Mutating a nanobody against a halobacterial output domain

The target was a halobacterial output domain-containing protein from Halostagnicola, possibly just one domain of it.

Target sequence: MDLIRSNELTESHCIWDLIDAIAEVKEVEPSQLPPIYDTIDPEPIAALINDSGTDFELTFEYEDLQIRITPDRYQISADGEIATESDW

The binder was a nanobody (VHH) of 125 residues, numbered here sequentially rather than by an antibody scheme.

Starting sequence: DVQLVESGGGLVQPGGSLRLSCAASGRTFSTKMMGWFRQAPGKAREFVVAILGNITISDAVSLEGRFTISRDNAKNTVYLQINSLRPEDTAVYYCASRGDGDFRGFNNEDAYEYWGQGTLVTVSS

Structure prediction before any mutation:
Amino acid sequence: MDLIRSNELTESHCIWDLIDAIAEVKEVEPSQLPPIYDTIDPEPIAALINDSGTDFELTFEYEDLQIRITPDRYQISADGEIATESDW
Amino acid sequence: DVQLVESGGGLVQPGGSLRLSCAASGRTFSTKMMGWFRQAPGKAREFVVAILGNITISDAVSLEGRFTISRDNAKNTVYLQINSLRPEDTAVYYCASRGDGDFRGFNNEDAYEYWGQGTLVTVSS
């Protein structure tokens, strides 16, 4: 299976980048985070990010962080302040 | 089948706030995408905001953060908080539901299977 073609863990580096950024903000290893799929289904999110014709903004909470996702970038906030943000 | 009933509409002054409710009955509510749409007189129905689980979805070019969706799973109810109301927000507001958990088509009314009858919000000028 092609890592980029994996539906969740390895196909979408957007989700990998997000998970890595979350782990960095929480100052833990990614393996120490609760599985993100217990909070959200990353497969439909990856599909939206890869859909060049759709403009969107997704927001949700994960591990006391506020996550904001658009087609071009992500933003992670803690306690109402931006902790990190990056382009995909 | 799912029945959706909106409430909370009414006449409000510009700059005011209003909270709409959408009570759902029937099927399991918490796993469905719920959306709010609105239709001003003589205009096409337009997407406002949607929620799936704890995830809020809006158009990046849509409303300036004045519309907030939330849900109360214990009451099978979705809410739309409308702040800083303007006369152009005058419309019939509809709650809608789609049968799967897919975000694709979140702003396409044709993707939603169940609709309420709407609640009228009038913002006086």

The site on the target combined helical residues, including Pro44, Ile45 and Leu48, with a strand running from Glu57 to Phe60 and neighboring loops. In the nanobody's CDR2, Ile55 packed against target Ile40, Leu58 and Phe60, and Ile57 against target Leu58, while Thr56 and Ser58 made backbone hydrogen bonds with target Thr59 and Glu57. In CDR3, Phe103 and Phe106 lay against the helical face and an adjoining loop. Framework Ala60 touched target Asp55.

Every structure and outcome described here was computed, not measured. All mutations were in the nanobody, and each design was built from and compared with the incumbent, the best design up to that point.

Design 1. Ser58His with Phe106Glu was predicted to weaken binding greatly, and no reliable pose emerged. Phe106 in CDR3 had packed against target Leu48, Thr54 and Phe56, a largely nonpolar patch that would poorly compensate a carboxylate for losing its water. That was a plausible cause, although the histidine in CDR2 could have contributed.

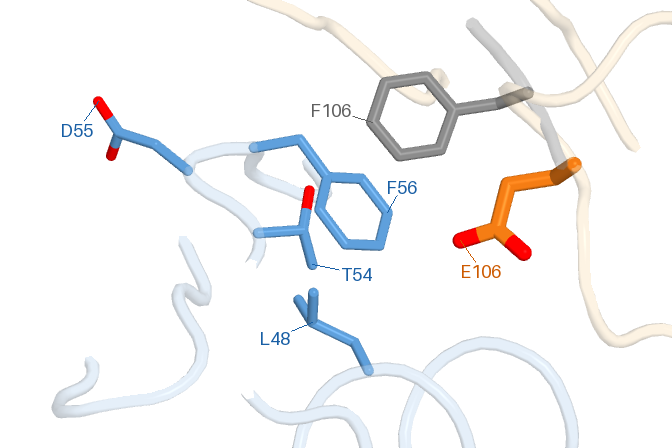
Phe106Glu beside target Leu48, Thr54, Asp55 and Phe56, with the old side chain gray, the new one orange and target residues blue. Here and below, any dashes link polar atoms that lie close in one sampled model; the text counts only contacts that most of the models share.

Design 2. Phe103Ser with Phe106Gln was far inferior by the score. The complex could not be modelled with confidence. Phe103 had covered target Pro44, Ile45 and Leu48, next to the patch under Phe106. Making both CDR3 side chains polar probably removed much of the hydrophobic surface that the nanobody buried.

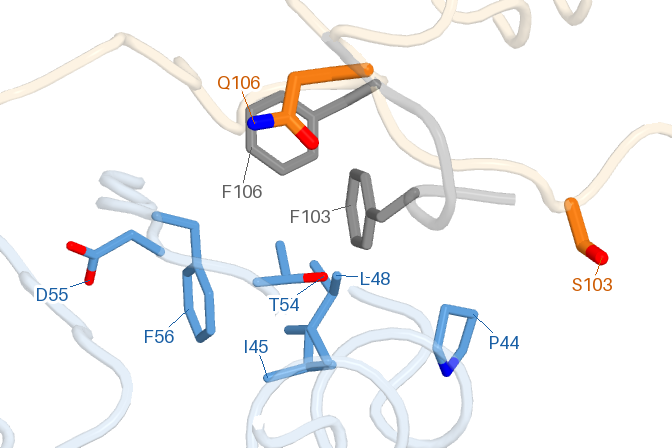
Phe103Ser and Phe106Gln laid onto the earlier pose, near target Pro44, Ile45, Leu48 and Phe56.

Design 3. Ile55Val was predicted to strengthen binding and became the incumbent. Valine, one carbon shorter, kept the contacts with target Ile40, Leu58 and Phe60. Elsewhere, the nanobody's Ile57 gained packing against target Phe56, and its Phe103 against target Leu58. The smaller branched side chain may have let both loops settle more closely.

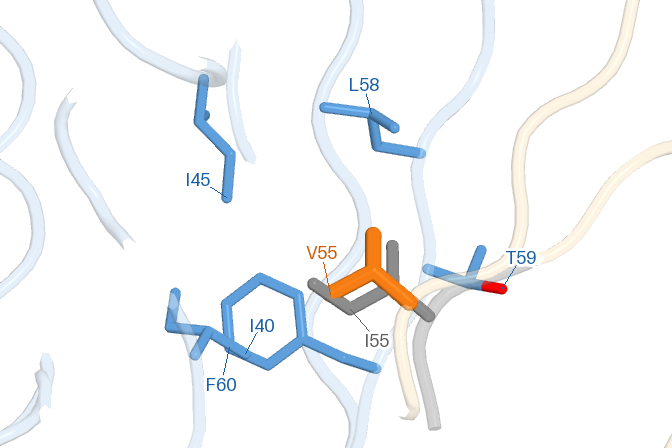
Ile55Val among target Ile40, Ile45, Leu58, Thr59 and Phe60.

Design 4. Three CDR2 mutations, Asn54Arg, Thr56Gly and Ile57Thr, together proved far inferior by the score. No dependable pose remained. Asn54 had only grazed the target, but Thr56 had bonded to the backbone of target Thr59, and Ile57 had packed against target Phe56 and Leu58. Glycine could have loosened the strand pairing and threonine reduced the nonpolar contact, though no mutation was tested separately.

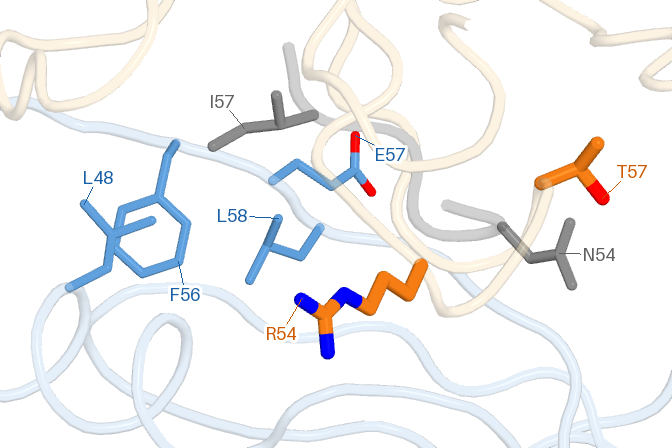
Ile57Thr and Asn54Arg laid onto the earlier pose, with target Leu48, Phe56, Glu57 and Leu58.

Design 5. Asn54Ser with Ile57Leu was predicted to weaken binding. Serine brushed only target Thr59, where asparagine had also reached Phe60. Leucine kept the contact with target Leu58 but lost Phe56. Because leucine branches farther from the backbone than isoleucine and favors strands less, shape may have mattered here as well as hydrophobicity.

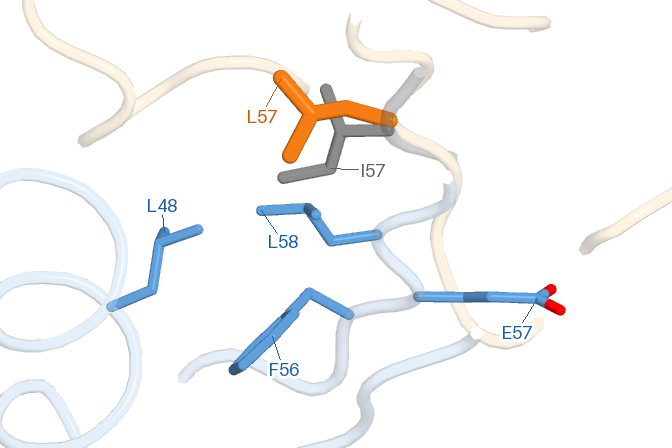
Ile57Leu near target Leu48, Phe56, Glu57 and Leu58.

Design 6. With Ile57Arg and Ser58His, predicted binding weakened sharply. No credible pose was found. Arginine put a long, charged side chain where isoleucine had met target Phe56 and Leu58, while histidine added bulk at the position paired with target Glu57. This design alone could not distinguish their effects.

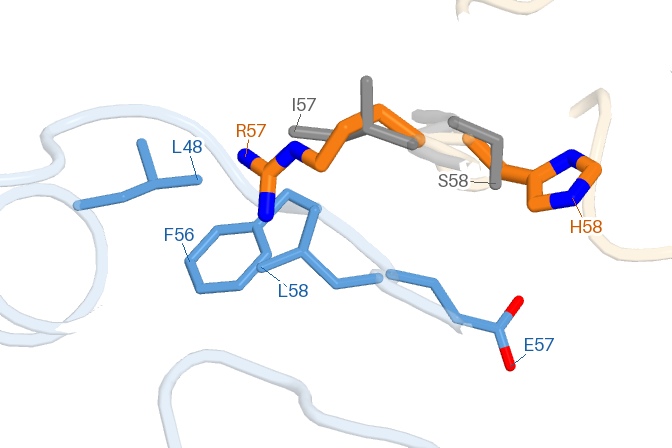
Ile57Arg and Ser58His laid onto the earlier pose, beside target Phe56, Glu57 and Leu58.

Design 7. The combination of Ser58Leu and Phe103Leu was inferior by the score. The nanobody's new Leu58 kept the backbone bond to target Glu57 and also packed against it. Leu103 retained target Pro44, Ile45 and Leu48 but lost target Leu58, while Phe106 gained packing on Leu48, a contact also seen at the start. These mixed changes did not explain the decline.

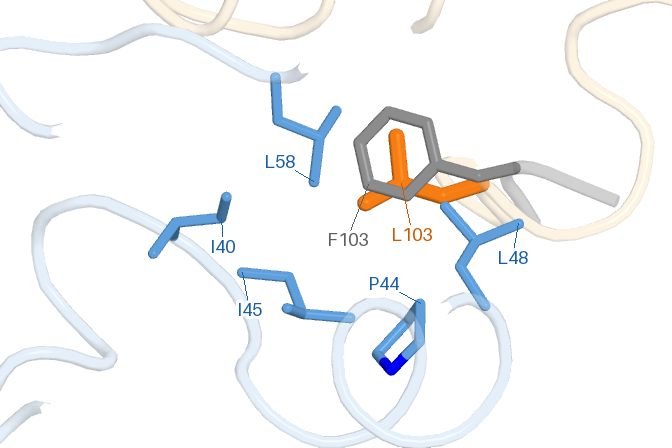
Phe103Leu with target Ile40, Pro44, Ile45, Leu48 and Leu58.

Design 8. Ile57Arg alone was predicted to weaken binding severely. Again there was no reliable pose, so the arginine was sufficient for a loss like that in design 6. Although the target was acidic overall, this position faced its nonpolar Phe56 and Leu58, where a bulky positive group was probably hard to bury.

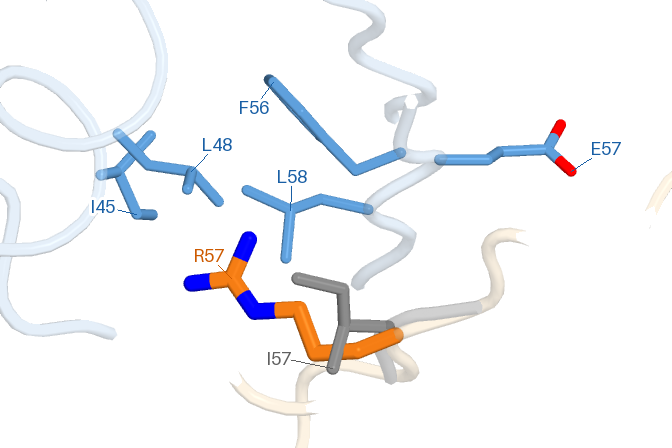
Ile57Arg laid onto the earlier pose, among target Ile45, Leu48, Phe56 and Leu58.

Design 9. Ser58Lys was inferior to the incumbent by the score. Lysine preserved the backbone bond with target Glu57 but formed no salt bridge to it. The pose shifted, and the nanobody's Val55 lost its packing against target Ile40. Placing opposite charges near each other was evidently not enough.

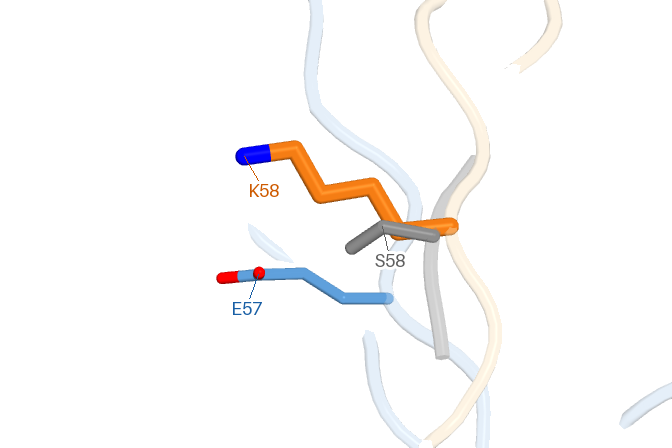
Ser58Lys beside target Glu57.

Design 10. Asn54Glu with Gly101Leu brought a large predicted weakening of binding. The nanobody could not be placed confidently. Asn54 had lightly touched target Thr59 and Phe60, and Gly101 target Pro44, so lost contacts explained little. Added negative charge near an acidic target, or a CDR3 conformation that needed glycine, might have been responsible.

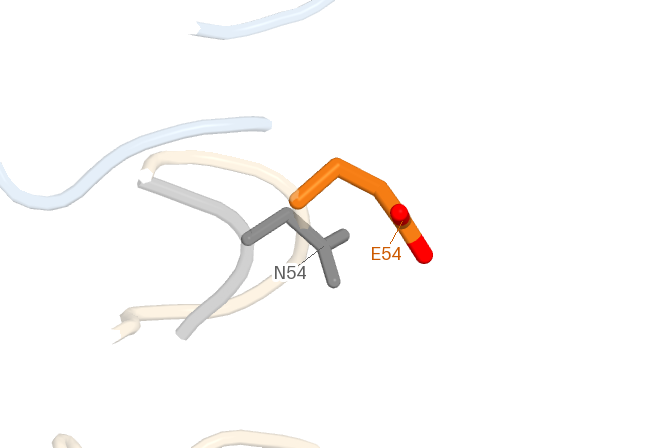
Asn54Glu, with no target residue close enough to be drawn.

Design 11. Phe103Tyr with Asn107Val was predicted to weaken binding. Tyrosine kept only target Pro44, giving up Ile45, Leu48 and Leu58, perhaps because its hydroxyl fitted poorly in that nonpolar hollow. Val107 reached target Thr54, whereas asparagine had made no steady contact. The nanobody's Phe106 gained target Leu48, but its Ile57 lost target Phe56.

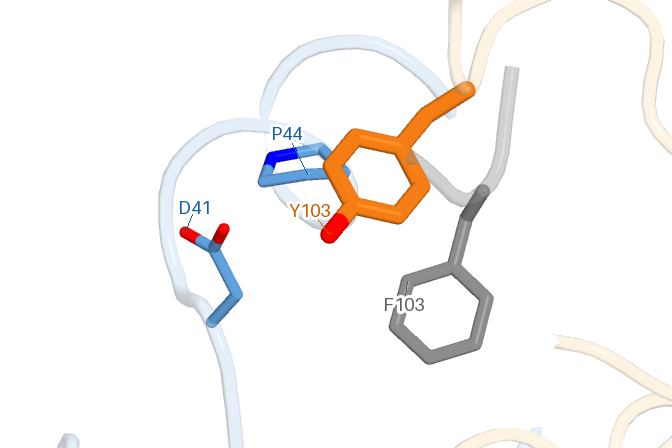
Phe103Tyr near target Asp41 and Pro44, with the old binder laid onto the new pose.

Design 12. Ser58Thr with Phe103Leu was superior by the score, and both mutations were carried forward. Threonine kept the backbone bond to target Glu57. As in design 7, Leu103 covered target Pro44, Ile45 and Leu48 without reaching Leu58, and Phe106 gained Leu48. The two designs differed only at nanobody position 58, where threonine, polar and strand-favoring, apparently suited better than leucine.

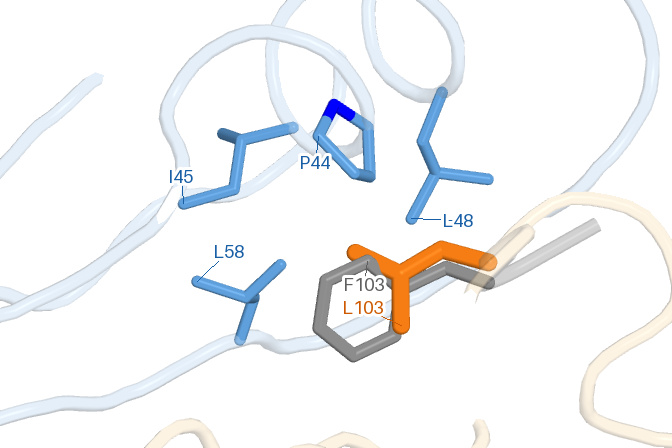
Phe103Leu against target Pro44, Ile45, Leu48 and Leu58.

Design 13. Thr56Glu with Thr58Arg left predicted binding about the same, and the incumbent stayed. Both backbone bonds survived. Glutamate added a hydrogen bond to target Thr59, and arginine a salt bridge to target Glu57. The nanobody's Ala60 gained packing on target Asp55, while its Arg104 lost target Leu48. The new polar bonds may have merely offset that loss and the cost of shedding water.

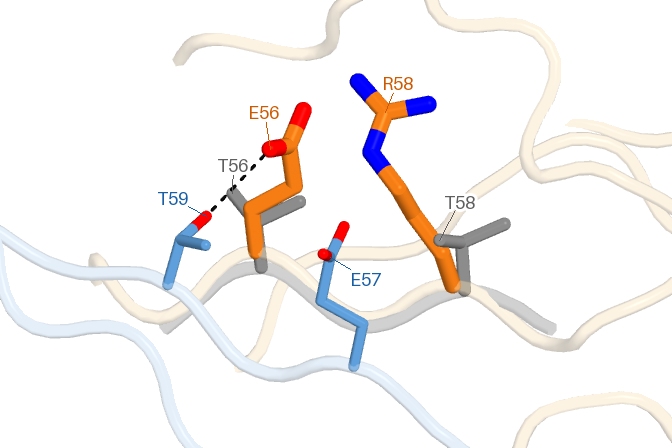
Thr56Glu and Thr58Arg opposite target Thr59 and Glu57.

Design 14. Leu52Met with Thr58Ser was essentially level by the score and was not retained. Methionine packed against target Pro44 as leucine had, and serine kept the backbone bond to target Glu57. Both conservative CDR2 changes seemed tolerated, which suggested that threonine was not essential to the gain in design 12.

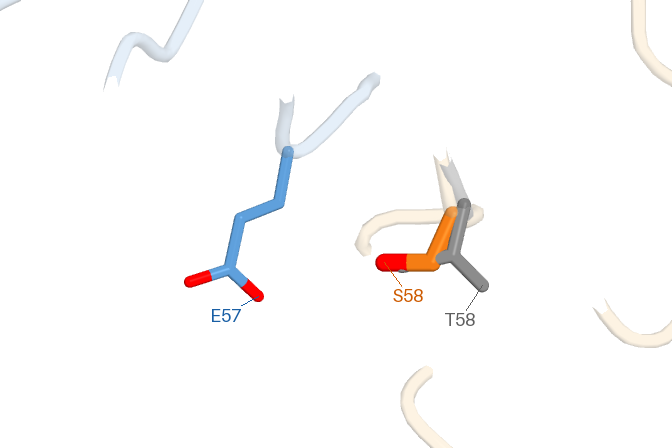
Thr58Ser beside target Glu57.

Design 15. Gly101Val, Arg104Asp and Phe106Ser, all in CDR3, were together predicted to weaken binding greatly. No trustworthy pose resulted. Arg104 had lain against target Ala47, Leu48 and Asp51, so aspartate could have repelled the last of these. Serine removed the ring covering target Leu48, Thr54 and Phe56, and valine added bulk near target Pro44. Any of the three might have contributed.

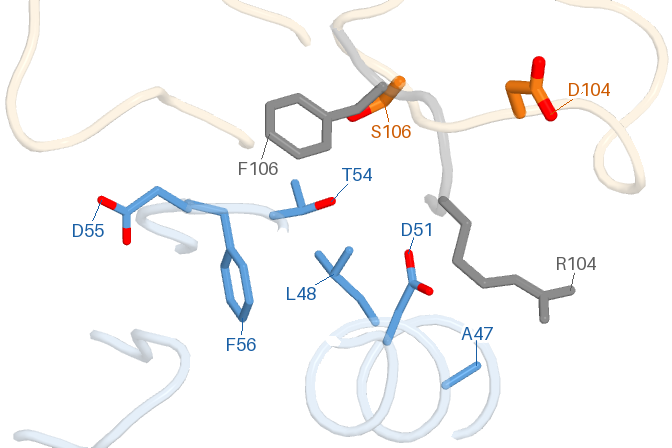
Phe106Ser and Arg104Asp laid onto the earlier pose, near target Ala47, Leu48, Asp51 and Phe56.

Design 16. Asn54Ala, Ile57Val and Thr58Arg were jointly predicted to strengthen binding, giving a new incumbent. Ala54 grazed target Thr39, Thr59 and Phe60, as asparagine had, and also Ile40. Val57 packed against target Leu58, where isoleucine had lately touched Phe56. Arg58 kept the backbone bond to target Glu57 and added packing and a salt bridge. Since that bridge had accompanied no net gain in design 13, the credit belonged to the combination.

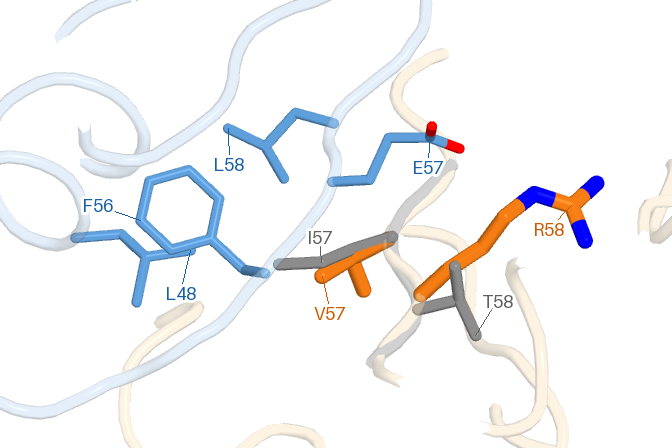
Ile57Val and Thr58Arg with target Leu48, Phe56, Glu57 and Leu58.

Design 17. Ala54Lys, Leu103Val and Phe106Leu made a design far inferior by the score. The pose shifted: Val103 met target Glu43 instead of the nonpolar hollow, Leu106 moved to target Pro44, and Lys54 brushed only target Thr59 and Phe60. The nanobody's Arg104 lost target Leu48 and Asp51, although its Leu63 and Asn107 picked up target Asp55 and Leu48, respectively. The smaller CDR3 side chains may have been unable to anchor the loop.

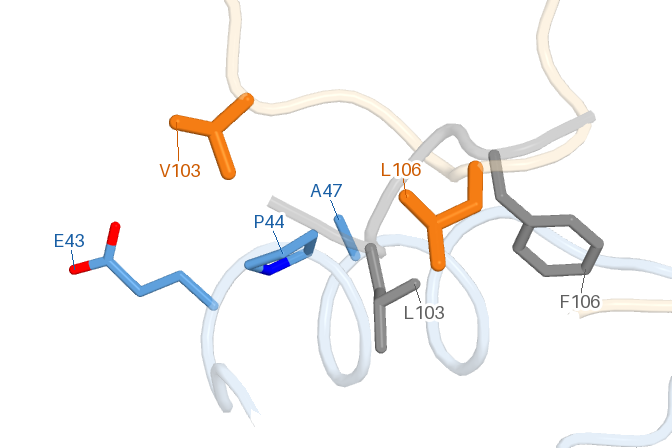
Leu103Val and Phe106Leu near target Glu43, Pro44 and Ala47, with the old binder laid onto the new pose.

Design 18. Predicted binding weakened greatly with Val55Thr and Arg104Tyr. The pose became uncertain. Threonine resembles valine in shape but would bring a hydroxyl against target Ile40, Leu58 and Phe60. Tyrosine replaced a flexible, positive side chain beside target Ala47, Leu48 and Asp51 with a rigid, neutral ring. Either mismatch was a possible cause.

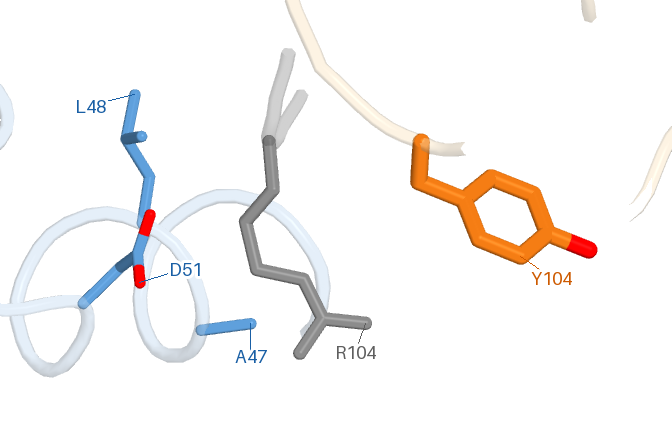
Arg104Tyr laid onto the earlier pose, beside target Ala47, Leu48 and Asp51.

Design 19. Leu52Val, Arg58Lys and Leu103Phe were together far inferior by the score. They yielded no reliable pose. Valine shortened the side chain that had met target Pro44, and lysine, already unfavorable in design 9, replaced the arginine bridging to target Glu57. Phenylalanine had fitted against target Pro44, Ile45 and Leu48 in earlier incumbents, so it was a less obvious cause, though the surroundings had since changed.

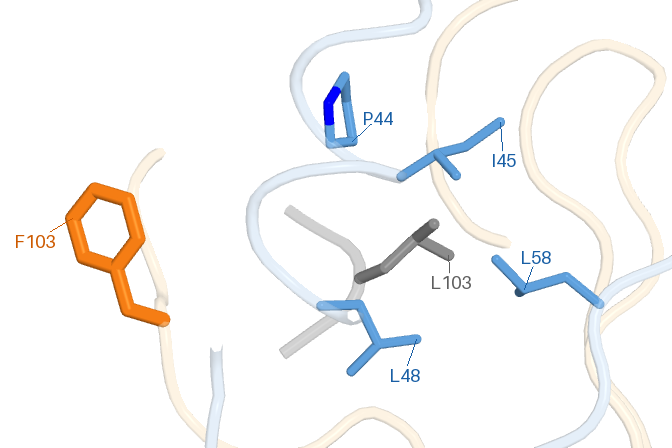
Leu103Phe laid onto the earlier pose, with target Pro44, Ile45, Leu48 and Leu58.

The best design overall was design 16, which carried Asn54Ala, Ile55Val, Ile57Val, Ser58Arg and Phe103Leu relative to the start. It was far superior to the starting nanobody by the score, and its interface was predicted with confidence.

Final sequence: DVQLVESGGGLVQPGGSLRLSCAASGRTFSTKMMGWFRQAPGKAREFVVAILGAVTVRDAVSLEGRFTISRDNAKNTVYLQINSLRPEDTAVYYCASRGDGDLRGFNNEDAYEYWGQGTLVTVSS

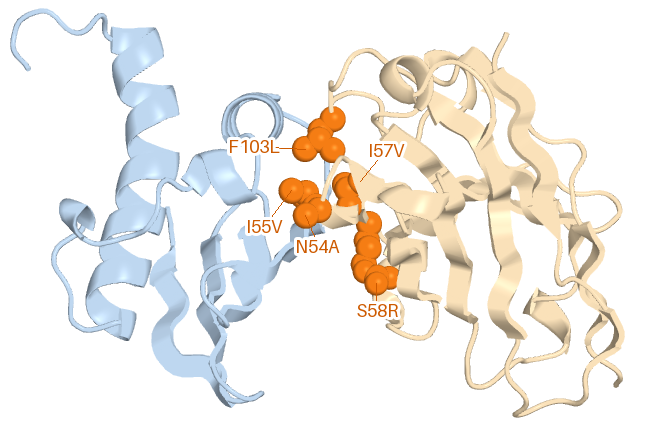
The whole final complex, with the target pale blue, the binder pale orange and side chains that differ from the start as orange spheres.

The predictions favored a binder that paired with the target's strand while covering the nonpolar surface beside it. In CDR2, this meant compact, branched hydrophobic residues at 55 and 57, facing target Ile40, Leu58 and Phe60, and backbone bonds from 56 and 58 to target Thr59 and Glu57. Position 58 accepted serine, threonine or a salt-bridging arginine. Position 52 took leucine or methionine against target Pro44, and the best design had a small alanine at 54.

In CDR3, the predictions favored leucine or phenylalanine at 103 over target Pro44, Ile45 and Leu48, arginine at 104 beside target Asp51, and phenylalanine at 106 over target Leu48, Thr54 and Phe56. The clearest substitutions to avoid were arginine at nanobody position 57 and lysine at 58, each unfavorable alone. With less certainty, because they were tested only in combinations, the predictions also disfavored polar residues at 55, 103 or 106, leucine at 58, charge at 54, and replacement of Gly101 or Arg104.